Student: The target is an HTH cro/C1-type domain-containing protein, with this sequence: MKPTTSPYDVAEHLRTPEEMAAYLEACIEEADGDAAFIAKALGDIARAQGMTQVARDSGLSRESLYKALSGERSPSFDTILKVVSALGLKLSASVRSEAEVA

The starting nanobody is: QLQLVESGGGLVQAGGSLRLSCTASGSSPFMGWFRQGPGKEREFVAVILRKTGKAYYVDSVKGRFTISRDNAKNTLYLQMNSLKSEDTAVYYCAASDWPMDDPDYWGKGTRVTVSS

A model of the two together, with the target as the first chain:
Amino acid sequence: MKPTTSPYDVAEHLRTPEEMAAYLEACIEEADGDAAFIAKALGDIARAQGMTQVARDSGLSRESLYKALSGERSPSFDTILKVVSALGLKLSASVRSEAEVA
Amino acid sequence: QLQLVESGGGLVQAGGSLRLSCTASGSSPFMGWFRQGPGKEREFVAVILRKTGKAYYVDSVKGRFTISRDNAKNTLYLQMNSLKSEDTAVYYCAASDWPMDDPDYWGKGTRVTVSS
């Protein structure tokens, strides 16, 4: 018998800026350079804050924001920067641990 | 085709503990637990990310349930403490290559019954 799920959206569990940042960082680590994966993570955060508000704060139409964060394509870096800023987040860099090849 | 096999369900008194296990045939970025109580739709319980181990829980289980995974064994765990009658459900292991809003893979479930 196939189970039926109620709608679950991870956005319902991203309630503070700290949780949102931690989620984004975890997803960036998981993505292994896949920009579409990262875009989808930003979409989760944007839904948690409200897509209409994020579109307004990022200067994108709602349609453009939805498409950019769908995970179906790679958005431009300019778009990523606008979205990150609209979410109240900032990008920073740290040295990553390099995997050794055996 | 990722296969998931749960174990560890059973009958336990309120206040008790159980540990559920889920063995997976491969690795997935998101793994988690859902549960379905009598007459209800299946609901999210917890999810854990593969690389960071970051975990997220439904509010009703925070502080009582702990999700973990052993990536070397492709095994997912749910430690359930301070169990309540409302935790009675079939618990399903789930996995997704994308966020857990519609998991790609499901186990058959393991029944947990909490008696008062």

Tutor: All structures and binding outcomes here are predicted rather than measured.

Student: Numbering sequentially along each chain, what does the binder change K51Y do?

Tutor: Predicted affinity falls. The binder's K51 forms a salt bridge with target D32, hydrogen-bonds to the backbone of E29 and lies against E30. Tyrosine cannot supply that positive charge, which may explain the loss, but the variant has no reliable modelled placement. The start remains the running best.

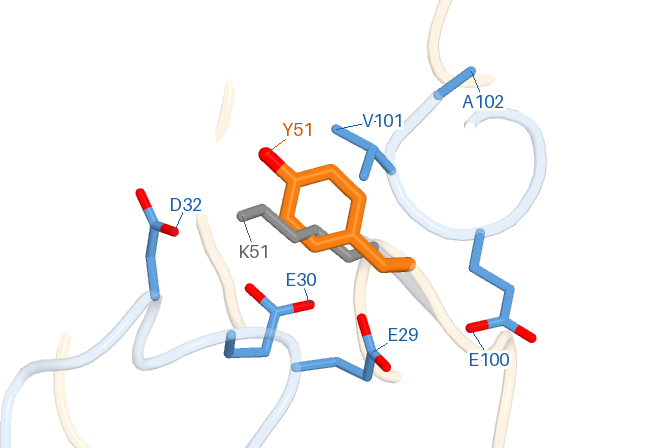
K51Y near target E29, E30 and D32, with the old side chain gray, the new one orange and target residues blue. Each close-up shows one of several predicted models, with close polar atoms joined by dashes; the text counts only contacts that most of the models share.

Student: What about R50K+D101T?

Tutor: The pair is predicted to be harmless, but brings no gain and is not kept. The binder's R50 has a salt bridge with target E30, which K50 only grazes. Binder D101 brushes target Y8, and T101 is similarly marginal beside Y8, D9 and V10. Binder L49 gains contact with E30, perhaps offsetting the lost bridge.

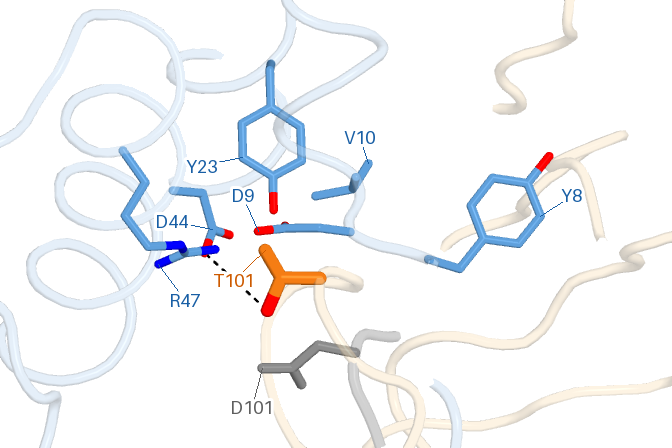
D101T with target Y8, D9 and V10.

Student: And P29L+R50H?

Tutor: This is expected to be a weaker binder. In the running best, binder P29 rests against target E30 while R50 pairs with its charge. Leucine lacks proline's backbone constraint and histidine is mostly neutral, so either could matter. The variant's position is too uncertain to read new contacts.

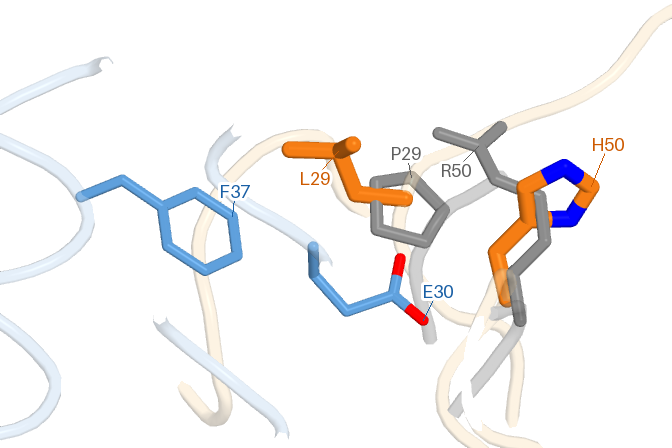
P29L+R50H with target E30 and F37.

Student: How does P29Y fare alone?

Tutor: The predicted effect is negative. A large aromatic replaces the compact ring beside target E30, and no dependable bound arrangement emerges. Proline may shape this binder loop, or simply fit the space better.

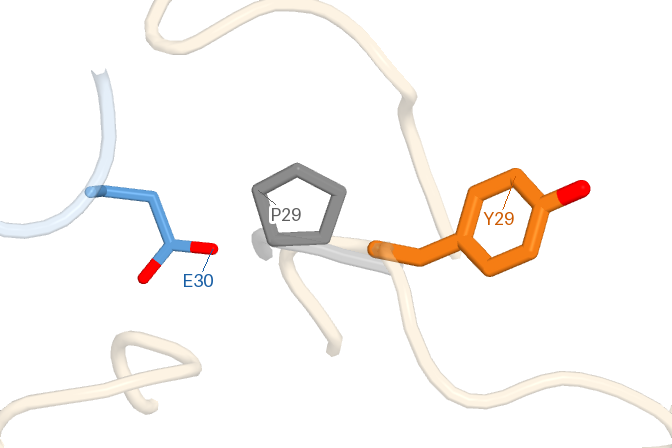
P29Y beside target E30, with the variant laid onto the earlier design's pose.

Student: What happens with P29L+R50T?

Tutor: Predicted affinity falls again. Both binder residues originally meet target E30, and short, neutral threonine cannot reproduce arginine's salt bridge. The new contacts are unresolved, and since both steps containing P29L also alter position 50, neither change can be blamed alone.

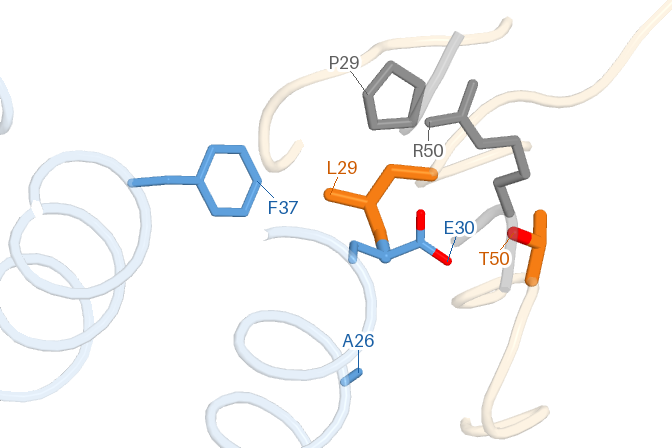
P29L+R50T with target A26, E30 and F37.

Student: What does the W98S step do?

Tutor: It leaves predicted affinity about level. The binder's W98 lies against target A36, F37 and K40, whereas serine keeps only K40. Elsewhere, binder L49 gains contact with target E30, and binder D101 with target Y8, which may compensate. The running best keeps its tryptophan.

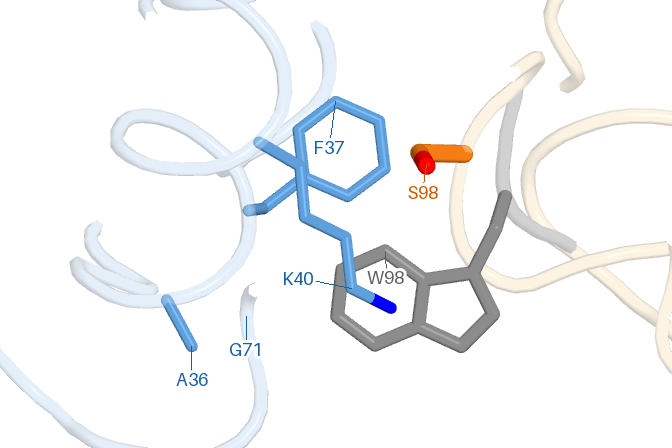
W98S with target A36, F37 and K40.

Student: And L49K?

Tutor: That change is predicted to be harmful. The binder's L49 sits against A26, a small nonpolar residue in a target helix. The lysine variant cannot be placed with confidence, but burying a charge against alanine would plausibly be costly.

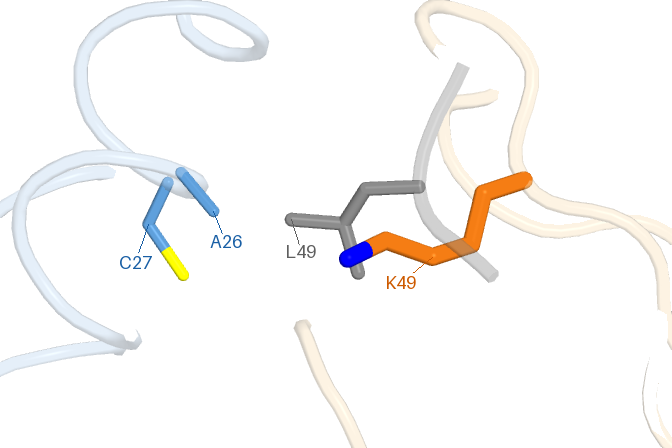
L49K with target A26 and C27.

Student: What comes of F30P?

Tutor: A weaker binder is expected, so the start is still the running best. Binder F30 meets target F37, one aromatic against another. Proline removes that aromatic ring and restricts the backbone, possibly distorting the loop, though how this variant sits on the target is unclear.

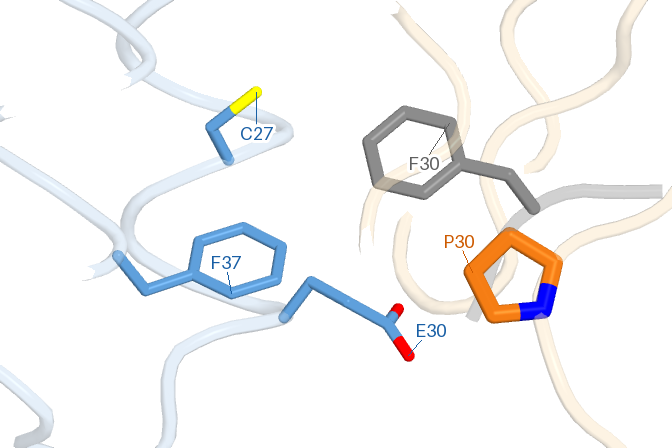
F30P with target C27, E30 and F37, the variant laid onto the earlier design's pose.

Student: What about F30I+M100F?

Tutor: Predicted affinity rises, and the pair becomes the running best. Binder M100 contacts target Y8, while F100 reaches Y8, V10 and Y23, a nonpolar and aromatic patch that should suit a phenyl ring. Binder I30 gives up the contact with target F37 and finds no steady replacement, while binder K54 gains target A26. The contacts point toward M100F, but this step does not separate the changes.

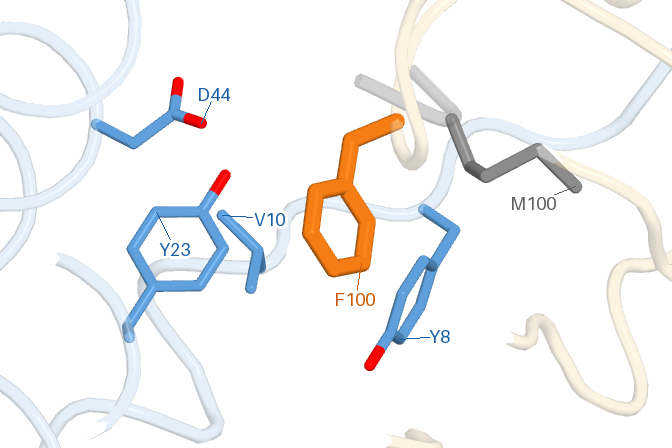
M100F with target Y8, V10 and Y23.

Student: How does L49F fare on that design?

Tutor: It is predicted to be helpful and is carried forward. Binder L49 here touches target A26 and E30, and phenylalanine keeps those while adding Y23 and C27. Together with the lysine result, this suggests that the helix face favors a broad hydrophobic side chain. A potentially repulsive approach between binder K62 and target R15 also disappears.

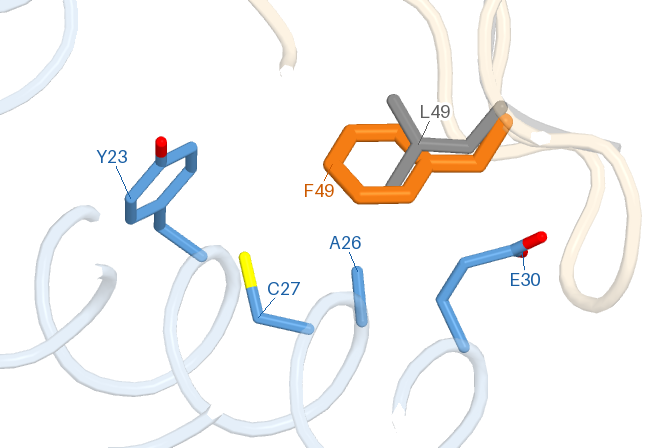
L49F with target Y23, A26, C27 and E30.

Student: And K51H+F100N?

Tutor: Predicted affinity falls sharply. Binder H51 keeps the backbone hydrogen bond to target E30 but lacks lysine's salt bridge with D32. Binder F100, now nestled against target Y8, V10, H13 and Y23, gives way to an asparagine that hydrogen-bonds to D9, D44 and the backbone of V10. Binder W98 also loses its hold on target A41 and D44. The new polar bonds apparently cannot repay these losses, though each change's share is unknown.

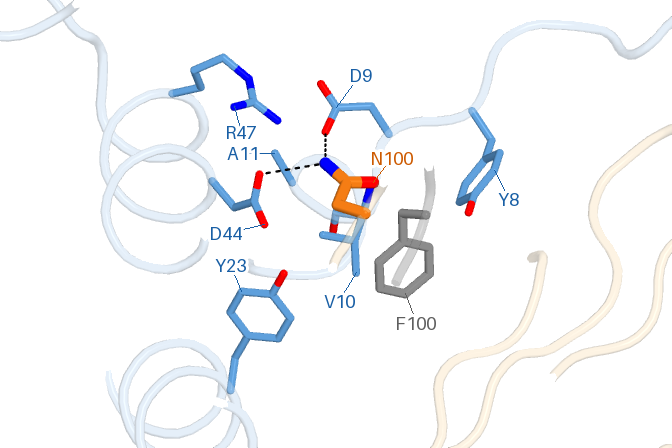
F100N with target Y8, D9, V10, Y23 and D44.

Student: What does F100H do alone?

Tutor: The predicted effect is strongly negative, so F100 stays. Histidine only skims target Y8 and no longer engages V10, H13 or Y23. Binder Y56 also loses target H13, and binder W98 shifts from target A41 toward A36. A ring alone seems insufficient, and the patch probably needs phenylalanine's larger, less polar surface.

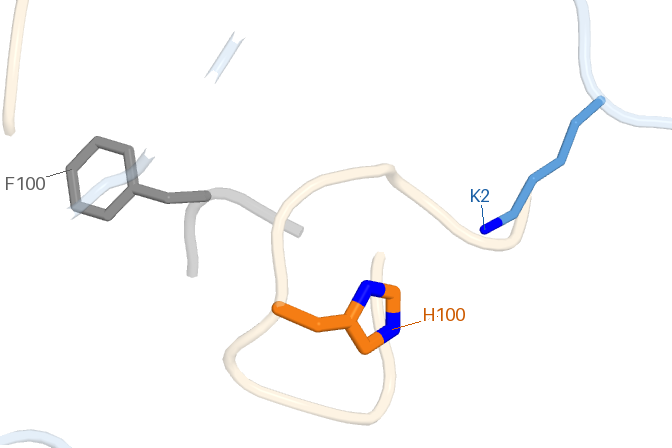
F100H with target K2, the old binder laid onto the new pose.

Student: What happens with W98V?

Tutor: This variant is expected to be a weaker binder and is set aside. In the running best, W98 covers target F37, K40, A41 and D44, and hydrogen-bonds to D44. Valine scarcely reaches F37, and the salt bridge from binder D101 to target K40 is lost. Tryptophan lacks the D44 bond in the starting design, which may explain why serine is tolerated there while valine is costly here.

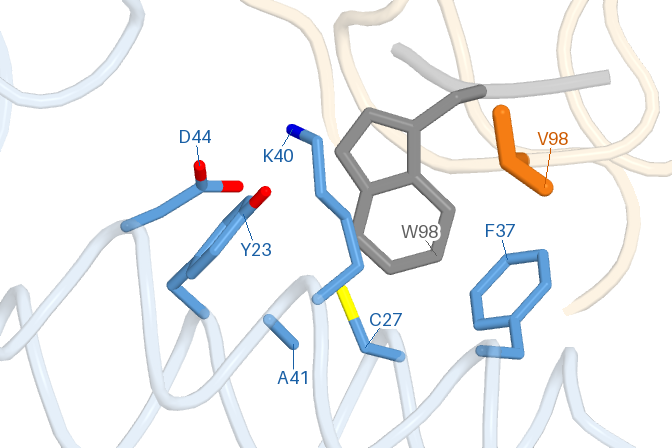
W98V with target F37, K40, A41 and D44.

Student: How about T52S+D104Q?

Tutor: The predicted effect is positive, and both changes join the running best. Binder T52 touches target A26 and E29; the smaller serine keeps A26, while binder K51 now settles against E29. Binder D104 just brushes target K2, and Q104 has no lasting contact. These small shifts do not clearly explain the gain or assign it to either change.

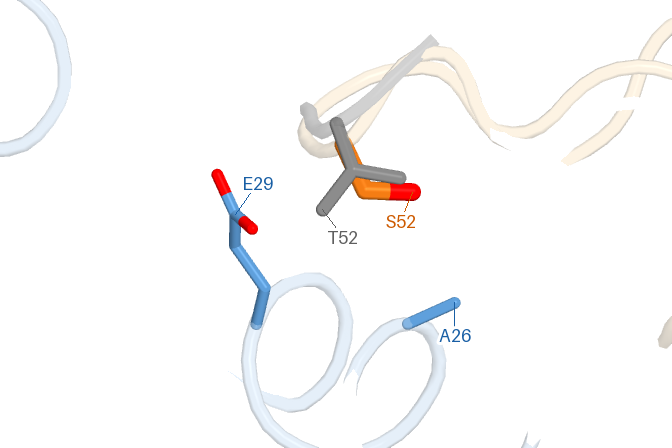
T52S with target A26 and E29.

Student: And I30F?

Tutor: Predicted affinity rises, and the change is kept. Binder I30 has no stable partner, whereas the restored phenylalanine reaches target E30 and F37, although binder F49 gives up E30. The larger ring probably spans a gap that isoleucine cannot. This also suggests that F30I+M100F owes its gain to position 100, though the surrounding design differs.

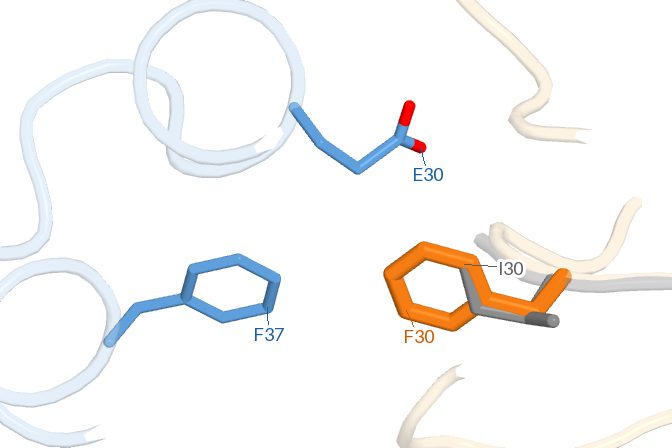
I30F with target E30 and F37.

Student: What does K51R+W98E do?

Tutor: The pair is predicted to be harmful and is not kept. Binder R51 preserves lysine's contacts, including the salt bridge with target D32. Binder E98 forms a salt bridge with target K40 but loses tryptophan's contacts with F37 and A41 and its hydrogen bond to D44. Binder P99 also leaves target Y23, and binder D59 nears the like-charged target E12. W98E looks the likelier cause, but it is not isolated.

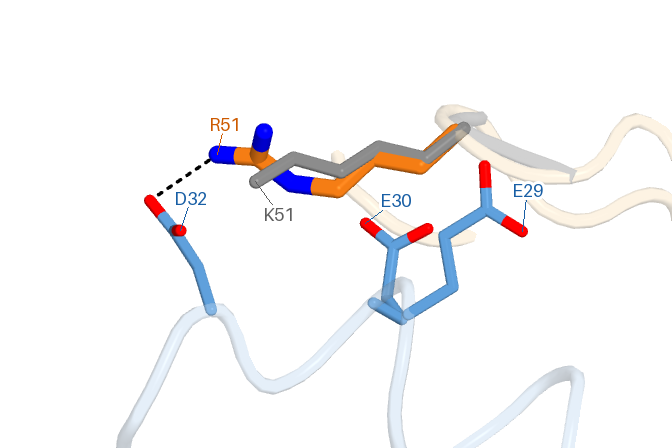
K51R with target E29, E30 and D32.

Student: Which design comes out best overall?

Tutor: The one carrying L49F+T52S+M100F+D104Q, with F30 as in the start. It is expected to be a far stronger binder than the starting design, and its interface is confidently modelled.

Its sequence is: QLQLVESGGGLVQAGGSLRLSCTASGSSPFMGWFRQGPGKEREFVAVIFRKSGKAYYVDSVKGRFTISRDNAKNTLYLQMNSLKSEDTAVYYCAASDWPFDDPQYWGKGTRVTVSS

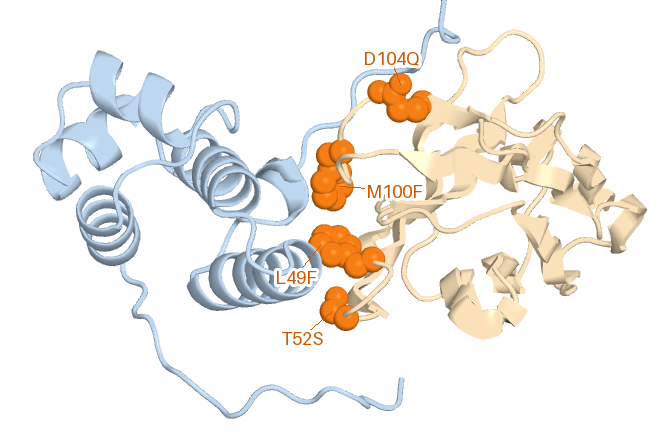
The whole final complex, with the target pale blue, the binder pale orange and side chains that differ from the start as orange spheres.

Student: So what does this target want from a binder?

Tutor: The predictions favor large aromatic side chains on its nonpolar surfaces. Binder F100 covers target Y8, V10, H13 and Y23; binder F49 lies along target Y23, A26 and C27; and binder F30 meets target E30 and F37. Binder W98 combines packing against target F37, K40 and A41 with a hydrogen bond to D44, and seems to matter more once it reaches that far.

Around that core, they favor complementary charges: binder R50 and K51 opposite target E30 and D32, and binder D101 opposite target K40. The case is clearest for K51, since R50K+D101T is tolerated in the starting design. They also favor keeping proline at binder position 29, while S52 and Q104 are supported only as a pair. Binder R42 makes a backbone hydrogen bond with target S6, though no step tests it.

In the binder, the predictions argue against lysine at 49, tyrosine at 29 or 51, proline at 30, a small side chain in place of a fully engaged W98 and, most strongly, a polar replacement for F100.